# Editing a minibinder against a terminase domain protein

The target is a terminase large subunit domain-containing protein from the Bacillus cereus group.

Target sequence: MKASSKNLPTVEDIQREIARRDYYEYVCYVHEGRYKKAPHSEFVGRIIQEAMDKKKQMNAGEIQMENQYIAINMPPRHSKSMTITETLPSYYLGNFPEERVIEISYSDTFARLFGKKNKEKVKQYGADLFDIHISKESSAHDEWLLDNEIGGMISRGVLSGITGMGADLMIIDDPIKNREEADSETHRGKIWDEWIDSFSTRLHPGAIVILILTRWHEDDLQGGC

Starting binder: MRREIEISDDETPSLREALRAAIRFAVDPEDPEESRRALEEDSGLRVTVEQDGDVTVYTFSPR

The two are predicted to dock like this:
Amino acid sequence: MKASSKNLPTVEDIQREIARRDYYEYVCYVHEGRYKKAPHSEFVGRIIQEAMDKKKQMNAGEIQMENQYIAINMPPRHSKSMTITETLPSYYLGNFPEERVIEISYSDTFARLFGKKNKEKVKQYGADLFDIHISKESSAHDEWLLDNEIGGMISRGVLSGITGMGADLMIIDDPIKNREEADSETHRGKIWDEWIDSFSTRLHPGAIVILILTRWHEDDLQGGC
Amino acid sequence: MRREIEISDDETPSLREALRAAIRFAVDPEDPEESRRALEEDSGLRVTVEQDGDVTVYTFSPR
Repeated sequence: MKASSKNLPTVEDIQREIARRDYYEYVCYVHEGRYKKAPHSEFVGRIIQEAMDKKKQMNAGEIQMENQYIAINMPPRHSKSMTITETLPSYYLGNFPEERVIEISYSDTFARLFGKKNKEKVKQYGADLFDIHISKESSAHDEWLLDNEIGGMISRGVLSGITGMGADLMIIDDPIKNREEADSETHRGKIWDEWIDSFSTRLHPGAIVILILTRWHEDDLQGGC
Repeated sequence: MRREIEISDDETPSLREALRAAIRFAVDPEDPEESRRALEEDSGLRVTVEQDGDVTVYTFSPR
């Protein structure tokens, strides 16, 4: 590609290119004003961008393949789902269209919602940003492929199991819903040990695993939800 | 044609320990360096920590 082209990019071309290259800008772009920028969400966006940049270097053979495990702890009501779970899979598949995303939520209902949200973003923005399209044959909310029939997303509740499948990106979205479950250390530990054993053997080399957990403080519980 | 990639069992115990450790310490971010060290001891992995306001991020990698 020669840099001396006579055609200058339009404002729309520039906006799309920014959204292609920077995950946090993509989040802002696809939410179209429903998303409020904040330092904490920009920080999270940077961490995620760095993981994907490293994944690109690994895929190119520039550095040694290694899995990346990222635990993100944040208070409730910090837009974690808009910043990560309902948005990142669509961006990831735009950049890695032959890879697989597994999303795990507390329930099948939440998993189906997050699968739907990402599928809708591919439908609405995927062609223009990444030249990706949803498969006509495999397009269920909780399990869909791109039209290359290779890359795709599977979303499941923690109790449903995902045996026999591999992931290049795994997102585990916050299973703790309230203060009582957060304070029950023994109960939480037993449930999560069994759950982790079910999914942890299914990572492809170089996988990115993002664990999203809610941090509760006494101040967070004053005045209720 | 889809390629099948064998999943390495060598990563399984470290991933399980990393996730278990992160869950155990998710509610107490009083000292990020102390938490980082505790997570390293529990997981057997190298752990770095970054914090910005109320958000804390732990990154686990092989030693």

All structures here, and all verdicts on whether an edit strengthens, weakens or maintains binding, are computed rather than measured.

## The helix and its neighboring strands

Q: Binder I7, in a loop, touches target T201 and L203. On the binder's helix, L15 meets target Y69, L203 and V209, and I23 meets target R188, W192 and L213. What does I7S/L15F/I23E do?

A: The predicted effect is neutral, so the starting binder remains the working design. F15 adds target F199 and S200, while S7 lets go and E23 keeps only target W192. Gains and losses may cancel.

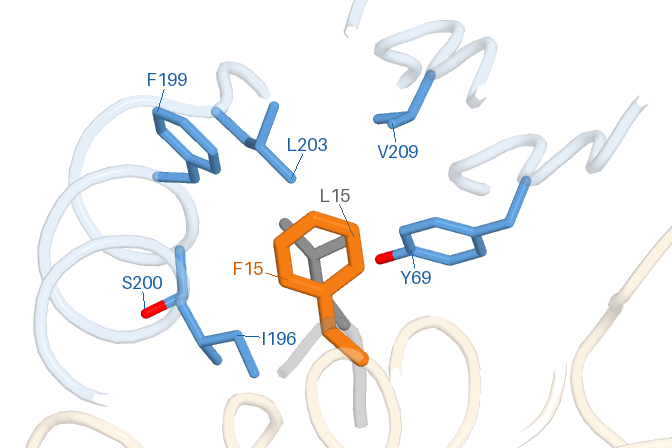
L15F, with the old side chain gray and the new one orange, near target Y69, F199 and L203 in blue. Only one of the repeated predictions is pictured each time, with dashes for its possible hydrogen bonds; the text goes by what most predictions agree on, which may be fewer bonds.

Q: Helix residue R16 lies against target I196 and forms a salt bridge with D197, while V55, on the binder's second strand, touches target H40, F43 and M74. How does R16N/V55N fare?

A: This mutant underperforms in silico. N16 hydrogen-bonds to target D197 and N55 to the backbone of target H40, but binder I23 loses target W192 and L213. The new hydrogen bonds probably do not repay the lost nonpolar contact.

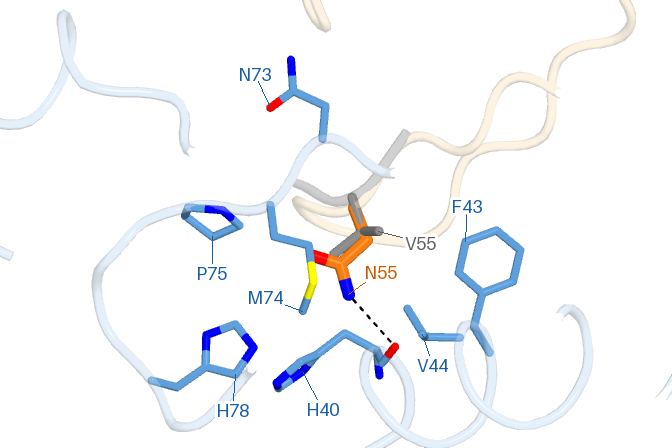
V55N among target H40, F43, V44 and M74.

Q: Binder R20 pairs with target D193, F60 rests on target Y69 and bonds to its backbone, and P62 grazes target E66 and N67. What follows from R20F/F60P/P62I?

A: Predicted affinity falls sharply. The binder moves, F20 and I62 find no lasting partner, and P60 loses the backbone bond. Proline lacks an amide hydrogen and suits strands poorly, a likely cause alongside the missing salt bridge.

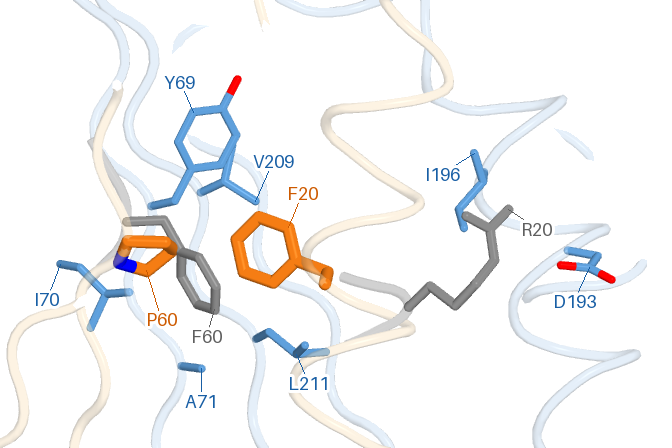
R20F and F60P with target Y69, A71 and D193.

Q: What if R16W/F60Q replaces both the arginine beside target I196 and D197 and the ring on target Y69?

A: The pair is expected to hurt. W16 reaches target W192, W195, I196 and F199, and Q60 still touches and bonds to target Y69. The broader tryptophan contact apparently cannot offset losing the salt bridge, the phenylalanine ring, or both.

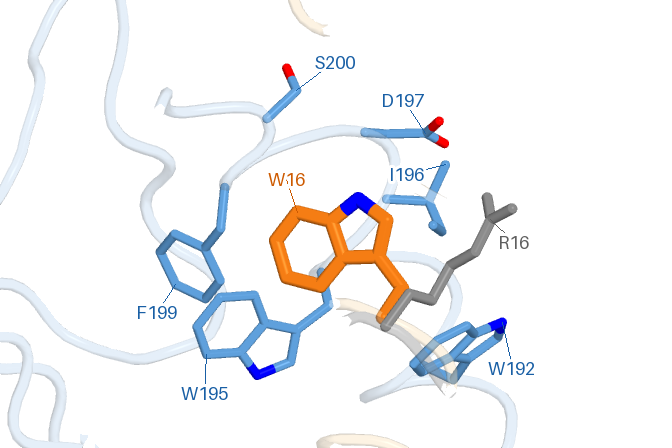
R16W beside target W192, W195, I196 and D197.

Q: On the binder's strands, D52 touches target F43, T56 pairs with the backbone of target N73, and T59 skims target Y69 and I70. What comes of D52E/T56V/T59R?

A: The mutant outperforms the start in silico and becomes the working design. In an adjusted pose, E52 adds target P39, V56 keeps the backbone bond, and R59 lies on target I47 while forming a salt bridge with target E50. Longer reach, complementary charge and valine's preference for strands could all contribute.

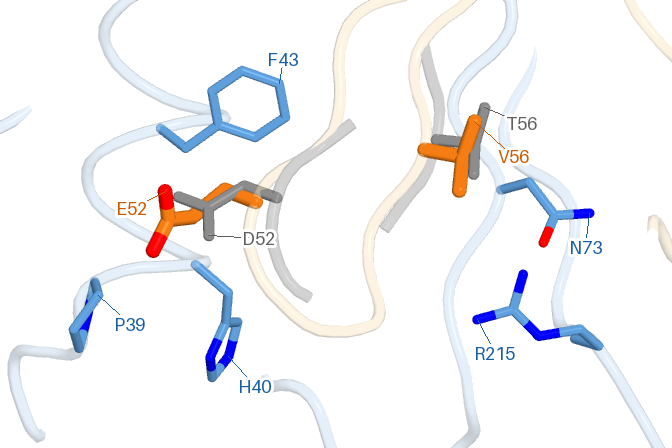
T56V and D52E with target P39, F43 and N73.

Q: Binder I5 contacts target G166, T201 and R202 from the loop, and L19 contacts target Y69 and I196 from the helix. What is the effect of I5Y/L19D?

A: The predicted effect is strongly negative, and the binder can no longer be placed reliably. A carboxylate in a nonpolar contact is a plausible cause, since burying a charge strips away its water, though the bulkier Y5 may share the blame.

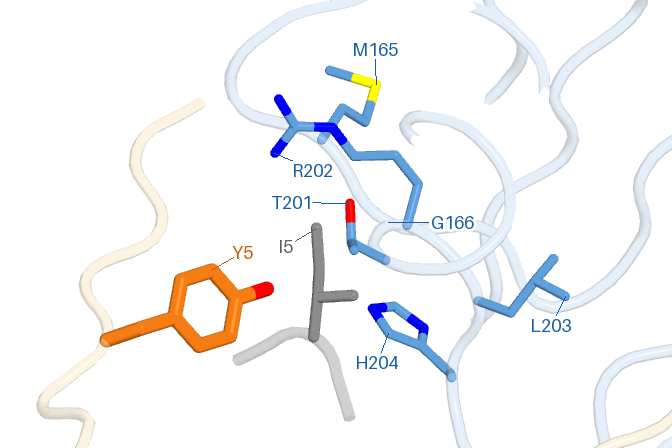
I5Y, overlaid on the earlier pose, near target G166, T201 and R202.

Q: Binder I7 now touches target S200, and V57, midway along the second strand, nestles against target F43, I47 and I72. Where does I7V/V57R land?

A: It scores far below the working design. V7 disengages, R57 meets target I47 and I70, and the displaced binder loses its bonds to target R215 and E50. Arginine is probably too long and too polar for this hydrophobic spot.

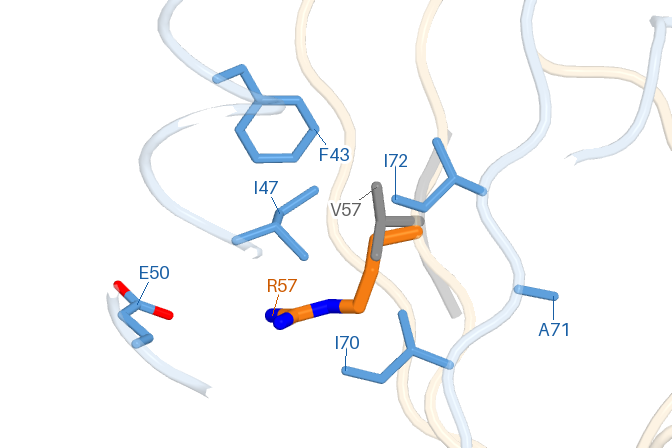
V57R among target F43, I47, I70 and I72.

Q: Binder D28 brushes target R215, E52 rests on target P39 and F43, and F60 pairs with target Y69. How does D28K/E52Q/F60R compare?

A: Predicted affinity falls. K28 has no stable partner, and Q52 and R60 keep the old contacts, but the binder resettles with R59 near target R46. Repulsion between those arginines, or loss of the aromatic ring, may be responsible.

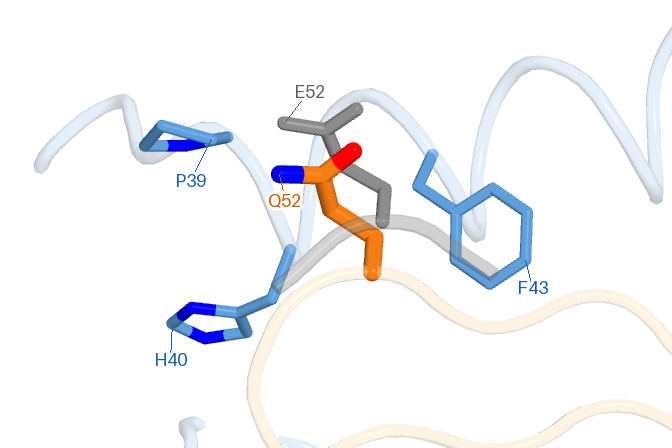
E52Q beside target P39, H40 and F43.

Q: In the binder's helix, A22 only just reaches target L211 and L213, while I23 contacts target I176, W192, I196 and L211. Loop residue P62 has no consistent partner. What does A22V/I23F/P62N change?

A: Predicted affinity holds about steady, and the edits are set aside. V22 meets target L211, F23 spreads over target P175, I176, W195, L211 and L213, and N62 stays free. This surface seems to accept larger hydrophobic groups without rewarding them.

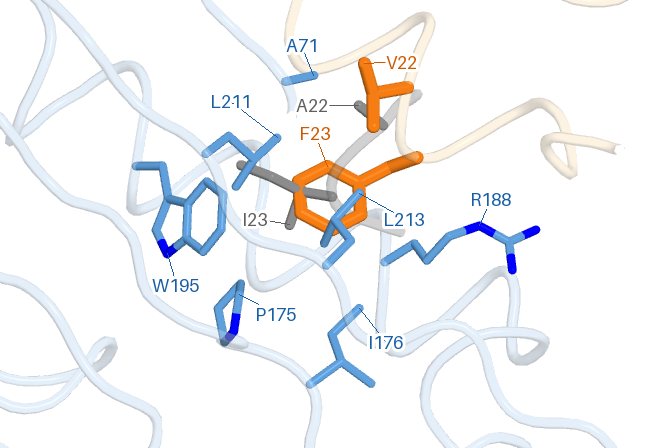
I23F and A22V, with the old binder overlaid on the new pose, near target I176, W195, L211 and L213.

## Along the paired strands

Q: Binder R3 pairs with target D168 and touches H204, I7 meets target S200, and V57 sits on target F43, I47 and I72. What happens with R3P/I7S/V57A?

A: The mutant scores level with the working design and is not kept. P3 and S7 lose their partners, while A57 retains target F43 and I47. These loop contacts appear dispensable, and a smaller nonpolar residue seems acceptable at position 57.

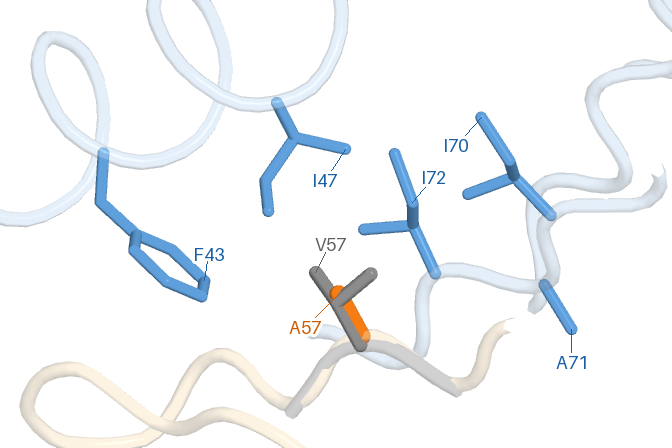
V57A facing target F43, I47 and I72.

Q: Binder F25 and Q51 make glancing contact with target L213 and F43, respectively, and E52 lies on target P39 and F43. How does F25A/Q51M/E52L perform?

A: It is expected to make little difference, so the working design stands. A25 and M51 remain peripheral, and L52 keeps glutamate's partners. This suggests that the contact at position 52 does not depend on charge.

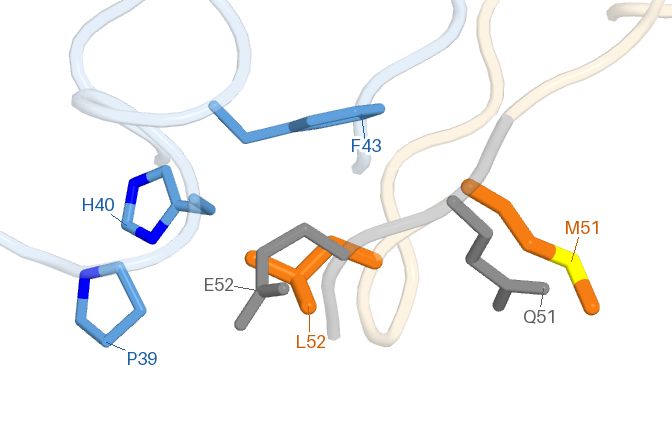
E52L and Q51M near target P39, H40 and F43.

Q: Binder R2 sits against the like-charged target R100, while Y58 and F60 bond to the backbones of target A71 and Y69. What is predicted for R2D/Y58M/F60W?

A: It underperforms in silico. D2 detaches and the binder moves, yet both backbone bonds survive and W60 touches target Y69 and A71. The contacts offer no clear explanation, although this is another setback involving the replacement of F60.

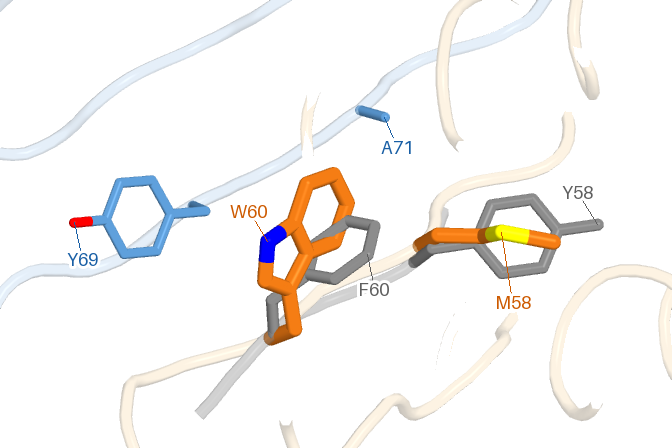
F60W and Y58M alongside target Y69 and A71.

Q: Binder V27 grazes target N73, E52 covers target P39 and F43, and Y58 pairs with target A71. What about V27E/E52Q/Y58D?

A: The predicted effect is negative. The binder repositions, with E27 gaining a salt bridge to target R188 and the other two keeping their contacts. Those contacts leave the decline unexplained, but aspartate's poor fit to strands may matter.

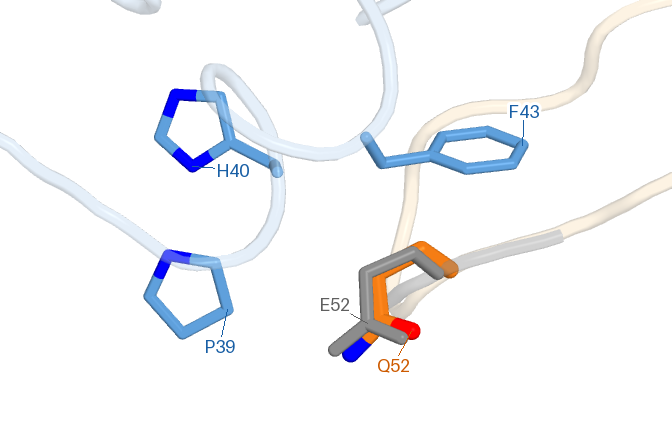
E52Q with target P39, H40 and F43.

Q: Binder F25 lies at the fringe of target L213, and V57 against target F43, I47 and I72. What results from F25Y/V57S?

A: Predicted affinity falls steeply, and no dependable binding arrangement emerges. Since alanine is tolerated at position 57, small size alone is an unlikely cause. Serine's hydroxyl may lack a partner among these nonpolar groups, though an effect of Y25 cannot be excluded.

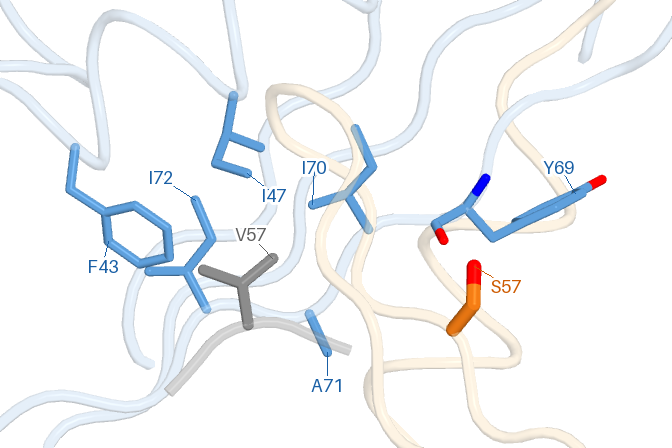
V57S, overlaid on the earlier pose, near target F43, I47 and I72.

## The face of the helix

Q: Binder L15 now leans only on target Y69, and A26 lightly brushes target N73 and T214. How does L15F/A26L fare?

A: It scores above the working design and takes its place. F15 spans target Y69, F199, S200, L203 and V209, and L26 makes a backbone hydrogen bond to target N73. The ring plausibly fills this largely hydrophobic patch better. Its earlier neutral showing could mean that companion edits masked a gain, or that A26L matters here.

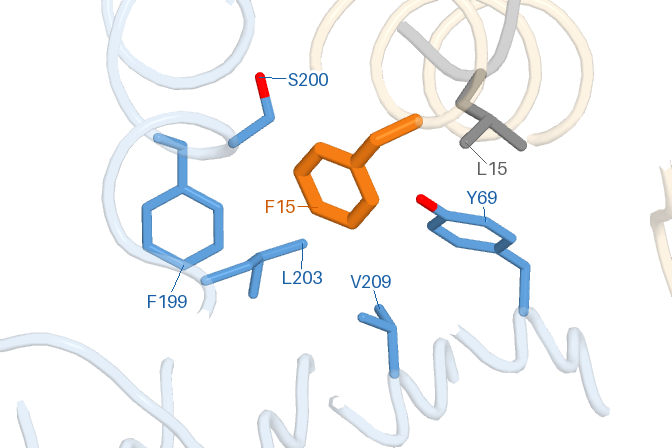
L15F among target Y69, F199, S200, L203 and V209.

Q: Binder S14 skims target Y69, I23 contacts target I176, W192 and L213, and D54 touches target P75 and makes a backbone hydrogen bond to R215. What does S14T/I23N/D54E do?

A: The combination is expected to hurt. T14 settles on target Y69 and E54 adds a salt bridge to target R215, but N23 makes only faint contact and binder L26 loses its hydrogen bond. Looser helix packing may be the cost, though the earlier neutral mutant containing I23E cautions against blaming polarity alone.

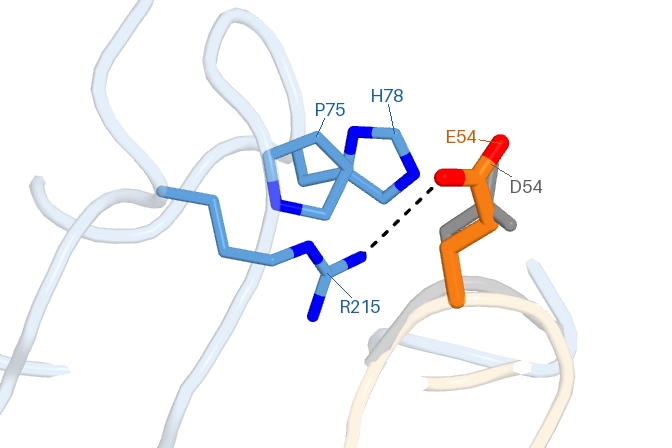
D54E near target P75, H78 and R215.

Q: Binder I5 touches target P205, and F15 occupies the patch around target Y69, F199 and L203. Where does I5V/F15Y stand?

A: It performs about equally in silico and is not carried forward. V5 loses contact and Y15 keeps only target Y69. The thinner contacts do not explain the tie, but they suggest that full coverage of this patch is not essential.

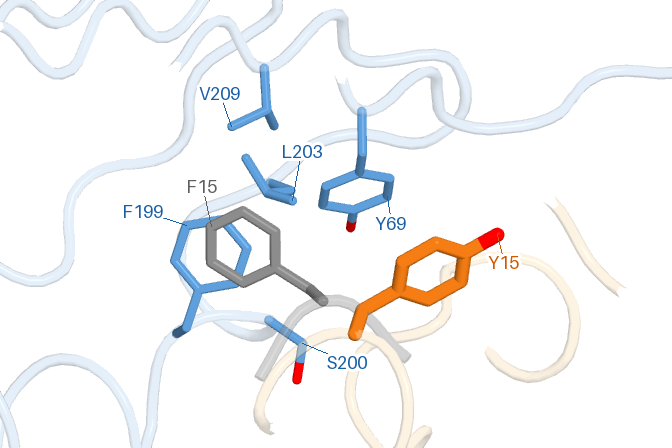
F15Y with target Y69, F199, L203 and V209.

Q: Binder E4 has no regular partner, L19 rests on target I196, and L26 bonds to target N73. What is the effect of E4S/L19Q/L26R?

A: The mutant scores far below the working design, and its placement on the target becomes uncertain. As with L19D, a polar group replaces a leucine facing nonpolar surface. That is a likely shared cause, although neither edit is tested alone.

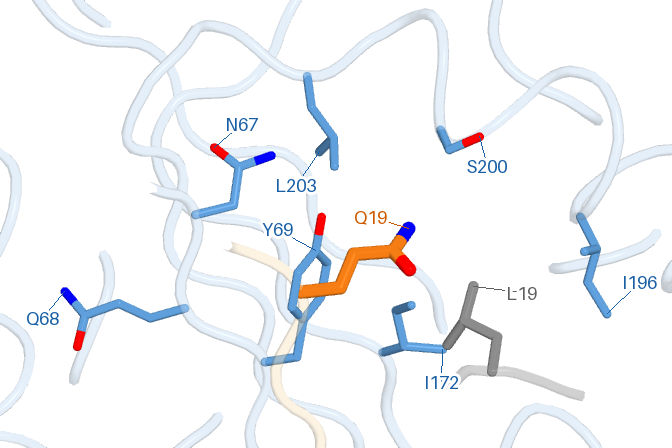
L19Q, overlaid on the earlier pose, near target Y69, I196 and L203.

## The whole interface

The best design carries L15F/A26L/D52E/T56V/T59R. It far outperforms the start in silico, with a confidently predicted interface.

Final binder: MRREIEISDDETPSFREALRAAIRFLVDPEDPEESRRALEEDSGLRVTVEQEGDVVVYRFSPR

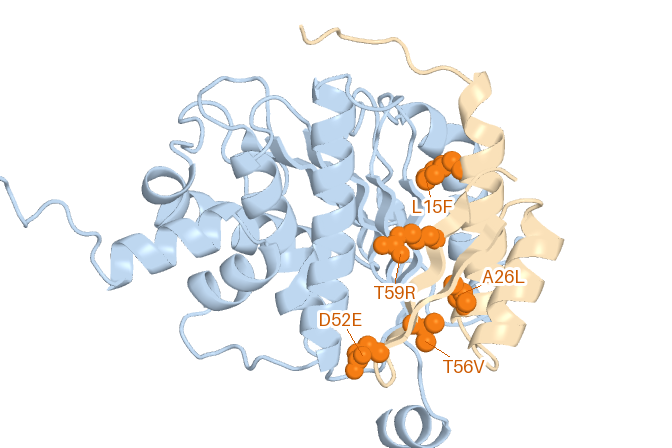
The final complex, with the target pale blue, the binder pale orange and side chains that differ from the start as orange spheres.

The predictions favor a binder strand whose positions 56, 58 and 60 pair with the backbones of target N73, A71 and Y69. They prefer phenylalanine at 60, valine at 55, and a small nonpolar residue at 57 facing target F43 and I47. Arginine at 59 complements target E50, and either glutamate or leucine at 52 reaches target P39.

On the helix, the predictions favor an aromatic residue at 15 near target Y69, leucine at 19 against target I196, and keeping the arginines at 16 and 20 near target D197. Leucine at 26 accompanies a gain, and isoleucine or phenylalanine fits at 23. The binder's N-terminal loop appears more forgiving.

Because every mutant combines edits, these preferences are inferences. The clearest predicted risks to avoid are polar or charged side chains at binder positions 19 and 57 and the replacement of F60, especially by proline.